Designing a minibinder for the Gnk2-homologous domain of At4g11521

The target is the Gnk2-homologous domain of At4g11521, a putative cysteine-rich receptor-like protein kinase from Arabidopsis thaliana.

Target sequence: QTCFNGYFKPNGTYDLNRRRILSSLASKVTAHNGFYSSTIGQNPNQMFIISMCIPGTKPERCSDCIKGSTDGLLRSCPNQTVGYVWPDCCMVRYSNISF

Starting binder: MIEVIFGKYTDDDGEEYNREIISQKKKDGTLKVAIILKNKKYLEVFVRIFDLKTGELLRAWFVKKKN

Folding the sequences together gives this model.
């Protein structure tokens, strides 16, 4: 996984937006046919999320991969504004910079 | 900008693939993603085009070839 760009204040608005979307991401991706993208919050705390699973991955495997990925990002990227990971069957990316 | 990421993938039947993911953000606000799964038996390509603002899947196709 990769963490970079600037830093946000722990427990600030960006961090809360990040934690809120990451906690629900697995269910959102599986509910949207294996892909989810959204914009959360307002400037200067706006965040962009994108996540997906490889097509054909069973929903449970997709969900488990995303949950493991979000837990990993929270540990490895404790206060960086950009984080992403691409494990075997899924991807999670959050960023303060639009695609 | 085109990003390419390599890895491995094992499907639910235990078939192992080399995995390439090619993504490109377009100026019109869409993301084109190609997922390429390759091994000695098969080549599978999934293409997805997404609207990045809404998360909507705009176009999708799939090609599979036996080697």
């Amino acid at each position: 996984q990769t963490c970079f760009n600037g830093y946000f204040k722990p427990n600030g608005t960006y961090d809360l937006n990040r934690r809120r979307i990451l906690s629900s991401l697995a269910s959102k991706v599986t509910a949207h046919n294996g892909f989810y993208s959204s914009t959360i919050g307002q400037n200067p705390n706006q965040m962009f999320i994108i996540s997906m699973c490889i097509p054909g991955t069973k929903p449970e495997r997709c969900s488990d991969c995303i949950k493991g990925s979000t837990d990993g990002l929270l540990r490895s990227c404790p206060n960086q504004t950009v984080g992403y990971v691409w494990p075997d069957c899924c991807m999670v990316r959050y960023s303060n910079i639009s695609f | 900008m085109i990003e390419v990421i390599f890895g491995k993938y094992t499907d639910d039947d235990g078939e192992e693939y080399n995995r390439e993911i090619i993504s490109q953000k377009k100026k019109d606000g869409t993301l084109k993603v190609a997922i390429i799964l390759k091994n000695k038996k098969y080549l599978e390509v999934f293409v997805r085009i997404f609207d990045l603002k809404t998360g909507e899947l705009l176009r999708a196709w799939f090609v599979k070839k036996k080697n």

Every structure and binding effect here is a computational prediction, not a laboratory measurement.

1. Is the Arg19His + Phe50Tyr variant predicted to bind more or less avidly than the starting design, our first incumbent? About equally. On the binder's second strand, Arg19 lies against target Ile54 and hydrogen-bonds to the backbone of target Pro87 and Asp88. The shorter histidine trades these for contact and a hydrogen bond with target Trp86. On the fourth strand, Tyr50 meets target Phe35 as phenylalanine did. The incumbent stays.

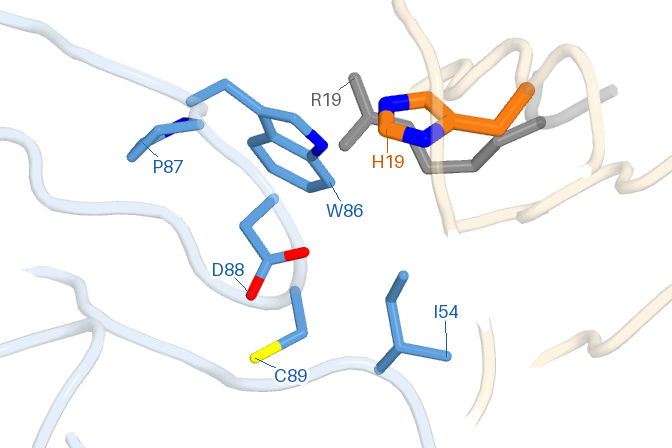
Arg19His near target Ile54, Trp86, Pro87 and Asp88, with the old side chain gray, the new one orange and the target's residues blue. Dashes in these pictures mark polar contacts in a single prediction; only those that persist from model to model count as bonds in the text.

2. Does the Asp11Glu + Arg19Lys variant hold on to the target more tightly? Seemingly not; its predicted grip loosens. Binder Asp11, on the first strand, only grazes target Arg61, while Arg19 bonds to the target's loop backbone. Both swaps preserve charge, yet the variant cannot be placed reliably, so no new contacts explain the loss. The pair is dropped.

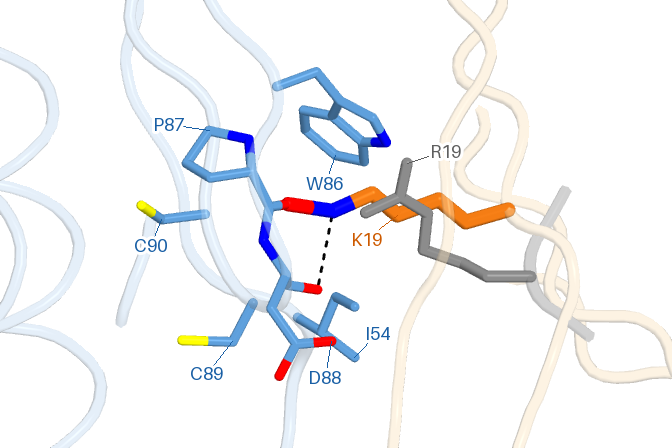
Arg19Lys beside target Ile54 and the stretch from Trp86 to Cys90.

3. Which word fits Ile5Leu's predicted binding, stronger or weaker? Neither; it is about equal. Binder Ile5, on the first strand, rests against target Trp86, and leucine does the same. The ring apparently accepts either hydrophobic shape, and the incumbent stands.

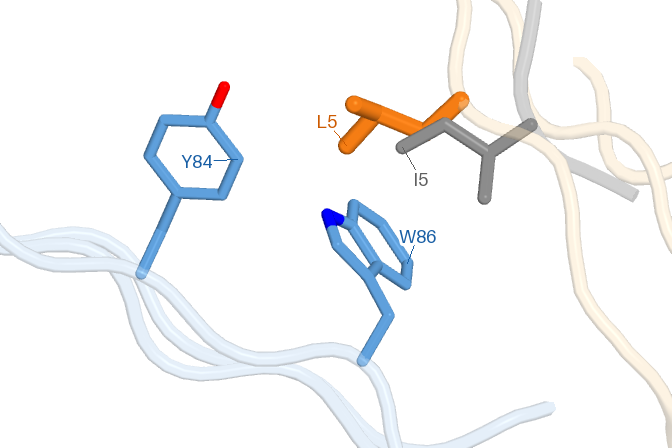
Ile5Leu next to target Tyr84 and Trp86.

4. Is Asp12Glu + Arg19Met a better, worse or equivalent binder? A worse one, by prediction. The binder's loop residue Asp12 touches target Lys58 and forms a salt bridge with target Arg61. Glutamate lengthens that acid, while methionine cannot donate the hydrogen bonds that Arg19 does. Either could matter, but the modelled complex is too uncertain to say, and neither is kept.

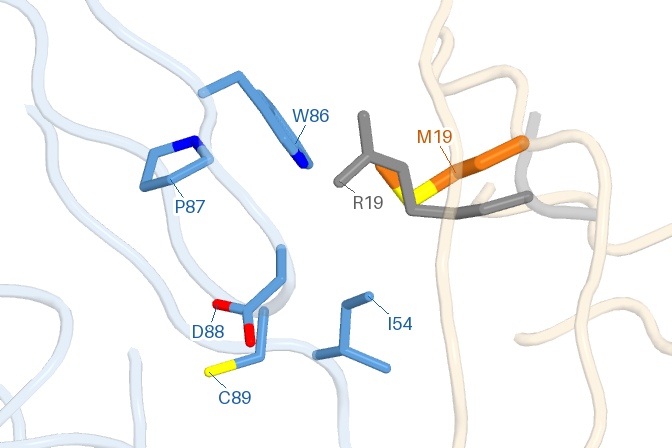
Arg19Met with target Ile54, Trp86, Pro87 and Asp88.

5. Should Ile5Glu be a priority when choosing binders to make? No particular reason; predicted binding is about unchanged. Glutamate only brushes target Tyr84 and Trp86, giving up isoleucine's firmer contact with the latter, while binder Arg19 adds a hydrogen bond to the backbone of target Trp86. Hydrophobic contact here seems dispensable. Ile5 stays.

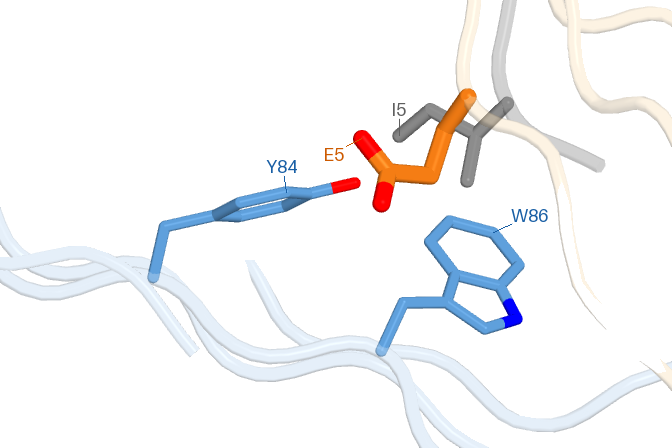
Ile5Glu alongside target Tyr84 and Trp86.

6. Is the Ile5Tyr variant expected to bind more or less avidly than the incumbent? About equally. The larger ring reaches target Tyr84 as well as Trp86. Binder Glu3 gains a salt bridge with target Arg93, and binder Arg19 again bonds to the backbone of target Trp86. The extra contacts bring no clear benefit, so the incumbent remains.

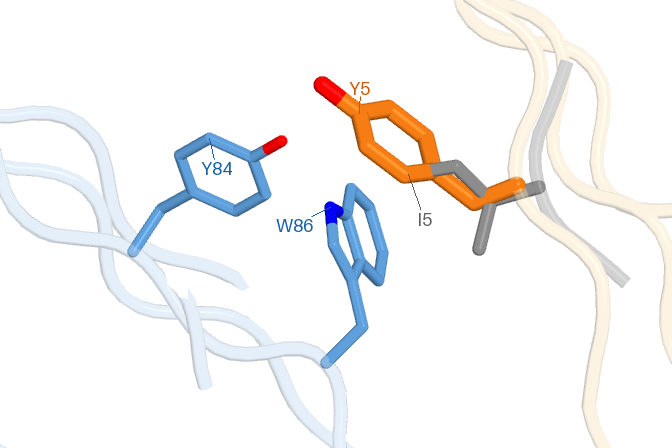
Ile5Tyr beside target Tyr84 and Trp86.

7. Does Arg19Lys + Phe62Glu tighten the binder's hold? Seemingly yes, in the prediction. Lys19 lets go of target Ile54 but hydrogen-bonds to the backbone of target Trp86, Pro87 and Asp88, a natural role for an amine among carbonyls. Binder position 62, on the fifth strand, has no lasting contact before or after. Elsewhere, binder Glu3 pairs with target Arg93, binder Tyr9 meets target Asp88, and binder Leu31 meets target Phe35. The same lysine lost in round 2 with another partner, so the credit goes to the pair, which becomes the incumbent.

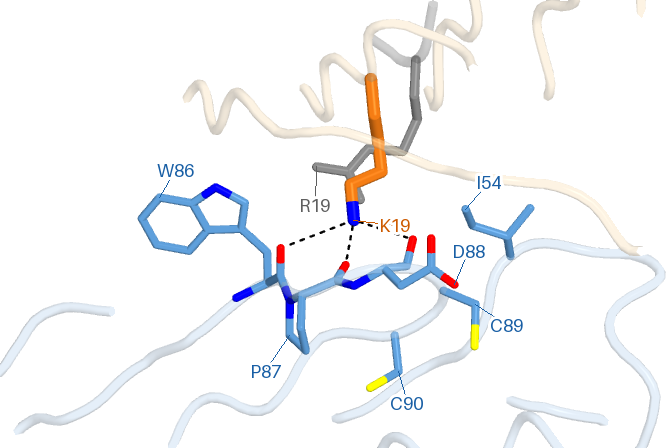
Arg19Lys among target Ile54, Trp86, Pro87 and Asp88.

8. Stronger or weaker: what is predicted for Arg48Lys? Weaker. Binder Arg48, on the fourth strand, lies against target Pro55, which the shorter lysine scarcely reaches. The new contacts of binder Tyr9 and Leu31 also vanish. In this arrangement arginine may help seat the binder, and the swap is set aside.

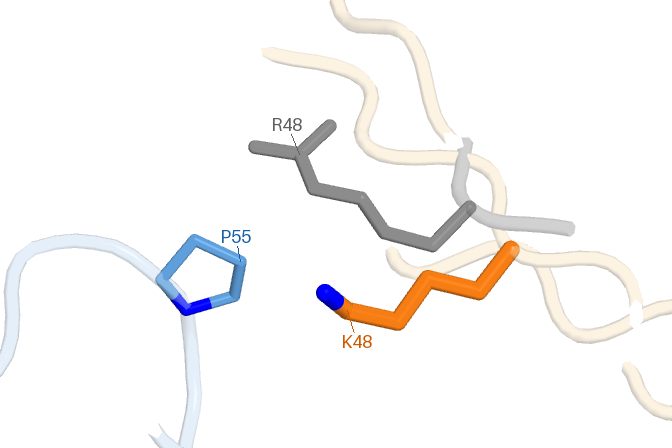
Arg48Lys near target Pro55.

9. How does Lys25Pro + Arg48Phe rate: better, worse or equivalent? Worse, as modelled. Phe48 touches target Met52 as well as Pro55. On the second strand, Pro25 still contacts target Phe99 but loses lysine's hydrogen bond to its backbone. Binder Lys19 also loses its bond to target Trp86, and binder Leu31 leaves target Phe35. Proline often disrupts strands, though its share of the loss is unknown. The incumbent holds.

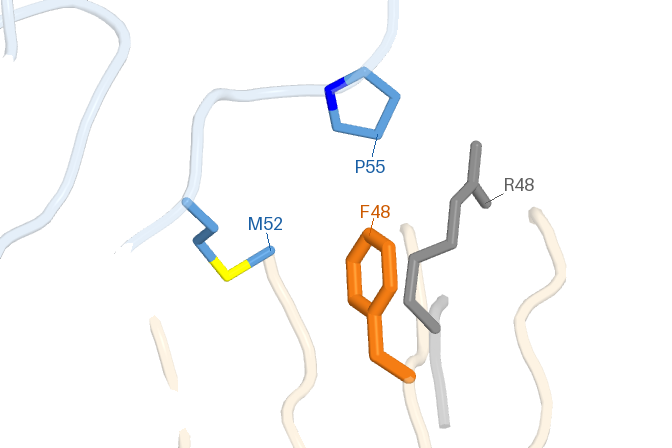
Arg48Phe with target Met52 and Pro55.

10. Does Phe50Val deserve priority? Yes; predicted binding rises. Binder Phe50 sits against target Phe35 and Met52, whereas valine meets target Phe35 and Phe48, and the binder settles into a shifted position. Binder Arg48 moves from target Pro55 to Phe35, binder Ile35 takes over from Val33 against target Met52, and binder Asp12 gains a hydrogen bond to the backbone of target Lys58. Binder Leu31 leaves target Phe35. A small, strand-friendly side chain plausibly fits this hydrophobic patch better than a ring. This is the new incumbent.

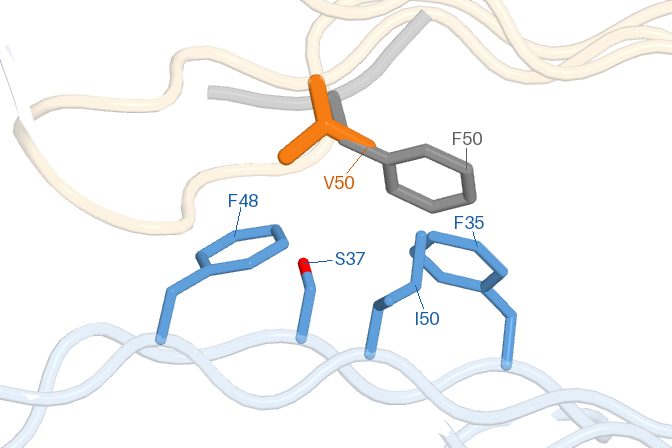
Phe50Val near target Phe35, Phe48 and Ile50, with the old binder laid onto the new pose.

11. Should we expect Tyr9Asn + Asp12Asn to bind more or less avidly? Far less avidly. Binder Tyr9, on the first strand, covers target Ile54, Asp88 and Cys89, while binder Asp12 engages target Lys58 and Arg61. The swaps remove both a broad ring and a complementary charge, and no dependable bound arrangement emerges. Either loss could be responsible, and both swaps are discarded.

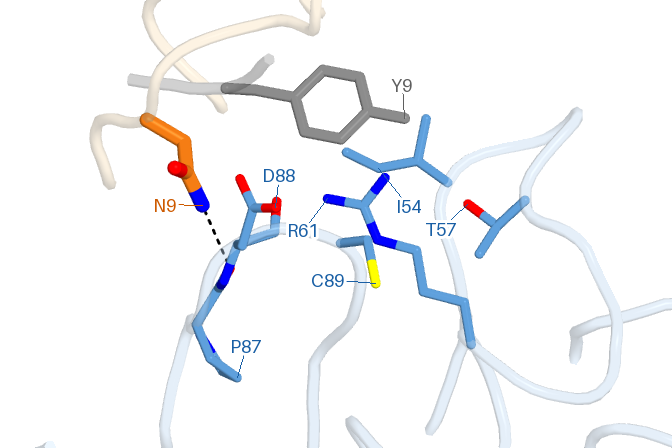
Tyr9Asn among target Ile54, Thr57, Arg61, Asp88 and Cys89.

12. Does the Ile35Phe + Arg48Met variant grip more tightly? Seemingly not; the modelled grip loosens. On the third strand, binder position 35 exchanges target Met52 and Trp86 for Ile54 and Pro55. Met48 keeps target Phe35 and Met52 and adds Pro55. As the binder shifts, its Asp12 trades a backbone bond for a salt bridge with target Lys58, and its Glu3 loses target Arg93. With gains and losses mixed, the contacts give no clear cause. The incumbent stays.

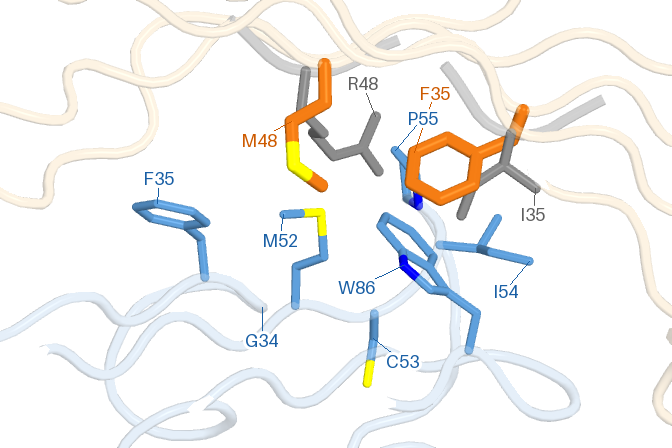
Arg48Met and Ile35Phe near target Phe35, Met52, Ile54, Pro55 and Trp86, with the old binder laid onto the new pose.

13. Is predicted binding stronger or weaker with Lys25Asp + Arg48Lys? Stronger. Binder position 25 leaves target Phe99 and, now acidic, forms a salt bridge with target Arg93, replacing the one from binder Glu3. Lys48 keeps arginine's contacts with target Phe35 and Met52. Binder Tyr9 hydrogen-bonds to target Thr57, binder Leu31 meets target Ile50, and binder Val33 reclaims target Met52 from binder Ile35. Arg48Lys alone lost in round 8, so the new charge pair is an appealing explanation, but the binder has shifted since then and neither swap is isolated here. Both join the incumbent.

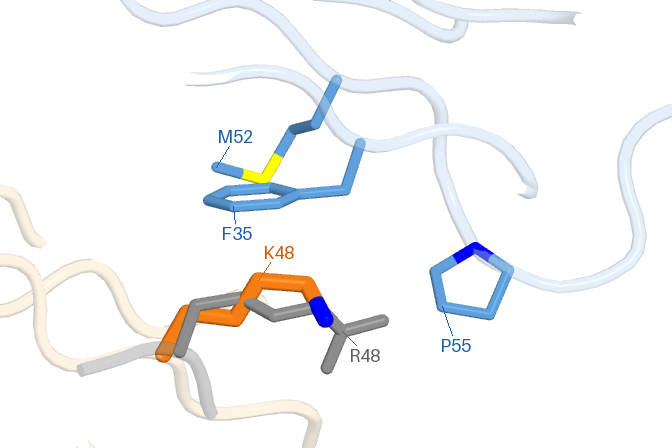
Arg48Lys beside target Phe35, Met52 and Pro55.

14. Is Ile5Lys + Tyr9Trp better, worse or equivalent? It is predicted to be a worse binder. Lys5 still lies against target Trp86. Trp9 keeps target Ile54 and Cys89 and reaches Arg61, but loses tyrosine's hydrogen bond to target Thr57. Given the earlier tolerance at binder position 5, suspicion falls on the bulkier, hydroxyl-free tryptophan, without proof. Neither swap is kept.

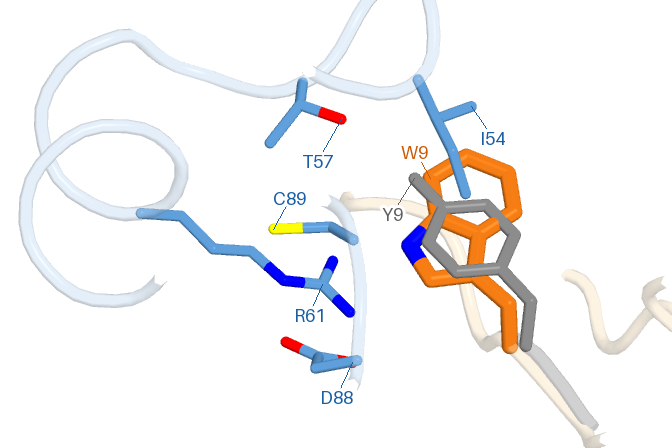
Tyr9Trp among target Ile54, Thr57, Arg61 and Cys89.

15. Should Thr54Asp go to the front of the queue? No; predicted binding falls sharply. Binder Thr54 sits in a loop and only skims target Ser38 and Thr39, yet the variant has no reliable placement. So light a contact does not explain the drop. Perhaps a charge is costly this near the target's strand, or the loop changes shape. Threonine stays.

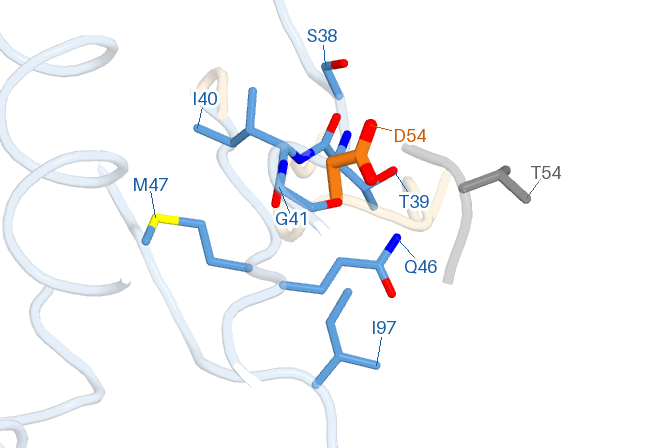
Thr54Asp near target Ser38, Thr39 and Ile97, with the variant laid onto the earlier design's pose.

16. Is Lys19Met + Leu52Lys modelled to bind more or less avidly than the incumbent? Less avidly. Binder Lys19 hydrogen-bonds to the backbone of target Asp88, and the binder's loop residue Leu52 rests against target Phe48. The swaps remove a donor at one site and put a charge at a hydrophobic one. The binder docks differently, with neither new residue in sustained contact, and the pair is rejected.

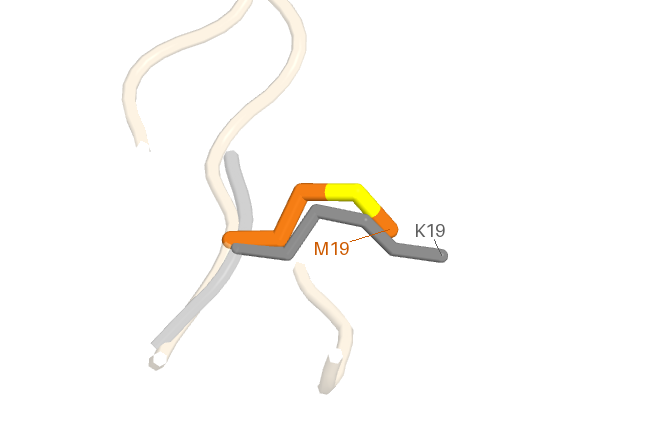
Lys19Met, with the old binder laid onto the new pose and no target residue close enough to draw.

17. Does Lys53Arg + Leu57Phe hold the target more tightly? Seemingly not; the computed grip slackens. Both positions lie in a binder loop. Lys53 just brushes target Thr39 and Ile97, whereas arginine lies against target Phe99. Phe57 meets target Phe35, as leucine did. These contacts leave the decline unexplained, and the incumbent is retained.

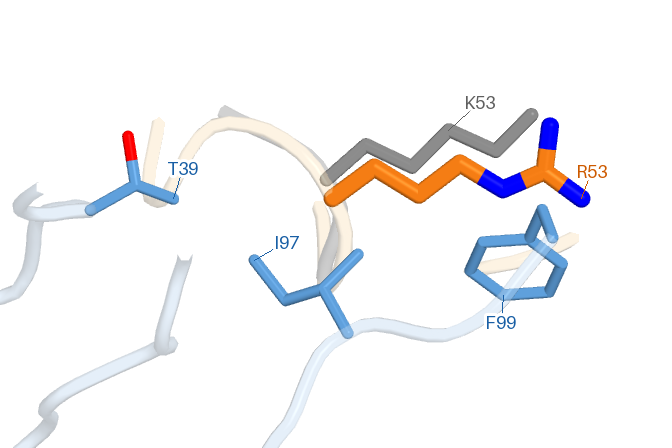
Lys53Arg near target Thr39, Ile97 and Phe99.

18. Stronger or weaker for Lys19Glu + Leu37Pro? Much weaker, by prediction. Glutamate cannot donate Lys19's hydrogen bond to the backbone of target Asp88, and it may be repelled by that acidic residue. Proline replaces a leucine that touches target Ile54, and could distort the binder's third strand. No trustworthy complex emerges to separate these possibilities, and both swaps are dropped.

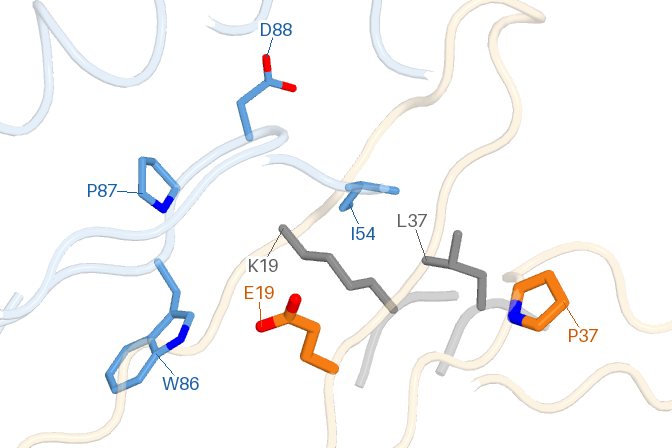
Lys19Glu and Leu37Pro near target Ile54, Trp86, Pro87 and Asp88, with the variant laid onto the earlier design's pose.

The best design is the round 13 incumbent, carrying Arg19Lys + Lys25Asp + Arg48Lys + Phe50Val + Phe62Glu. It is predicted to bind far better than the start, with a confidently modelled interface.

Final binder: MIEVIFGKYTDDDGEEYNKEIISQDKKDGTLKVAIILKNKKYLEVFVKIVDLKTGELLRAWEVKKKN

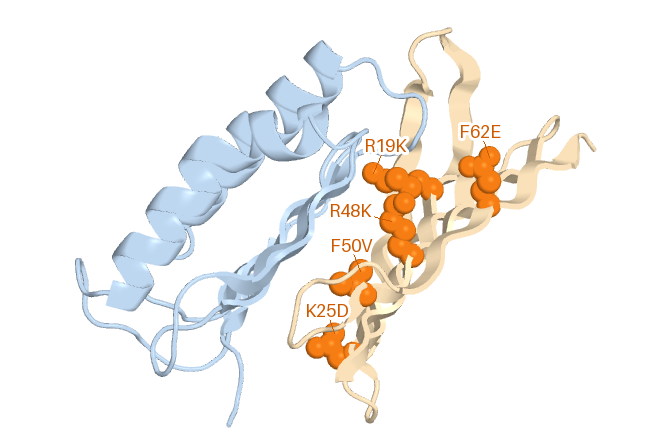
The whole final complex, with the target pale blue, the binder pale orange and the side chains that differ from the start as orange spheres.

So what does this target want? The predictions favor modestly sized hydrophobic side chains over its Phe35, Phe48, Ile50 and Met52, supplied by binder Leu31, Val33, Val50, Leu52 and Leu57, with help from Lys48. Valine in place of phenylalanine at binder position 50 is the one gain traced to a single swap. Nearby, binder Ile35 and Leu37 cover target Ile54, and binder Phe46 covers target Pro55.

Around that patch, they favor specific polar partners: acids at binder positions 12 and 25 for target Arg61 and Arg93, a donor such as lysine at 19 for the backbone of target Asp88, and tyrosine at 9, which both contacts target Ile54 and Cys89 and bonds to target Thr57. Binder position 5, beside target Trp86, accepts varied chemistry.

The clearest thing to avoid is aspartate at binder position 54. The predictions also disfavor strand prolines, methionine or glutamate at 19, lysine at 52 and replacements for Tyr9 or Asp12, though all of these were tried only in pairs. Extra bulk or extra contacts are no guarantee of better predicted binding.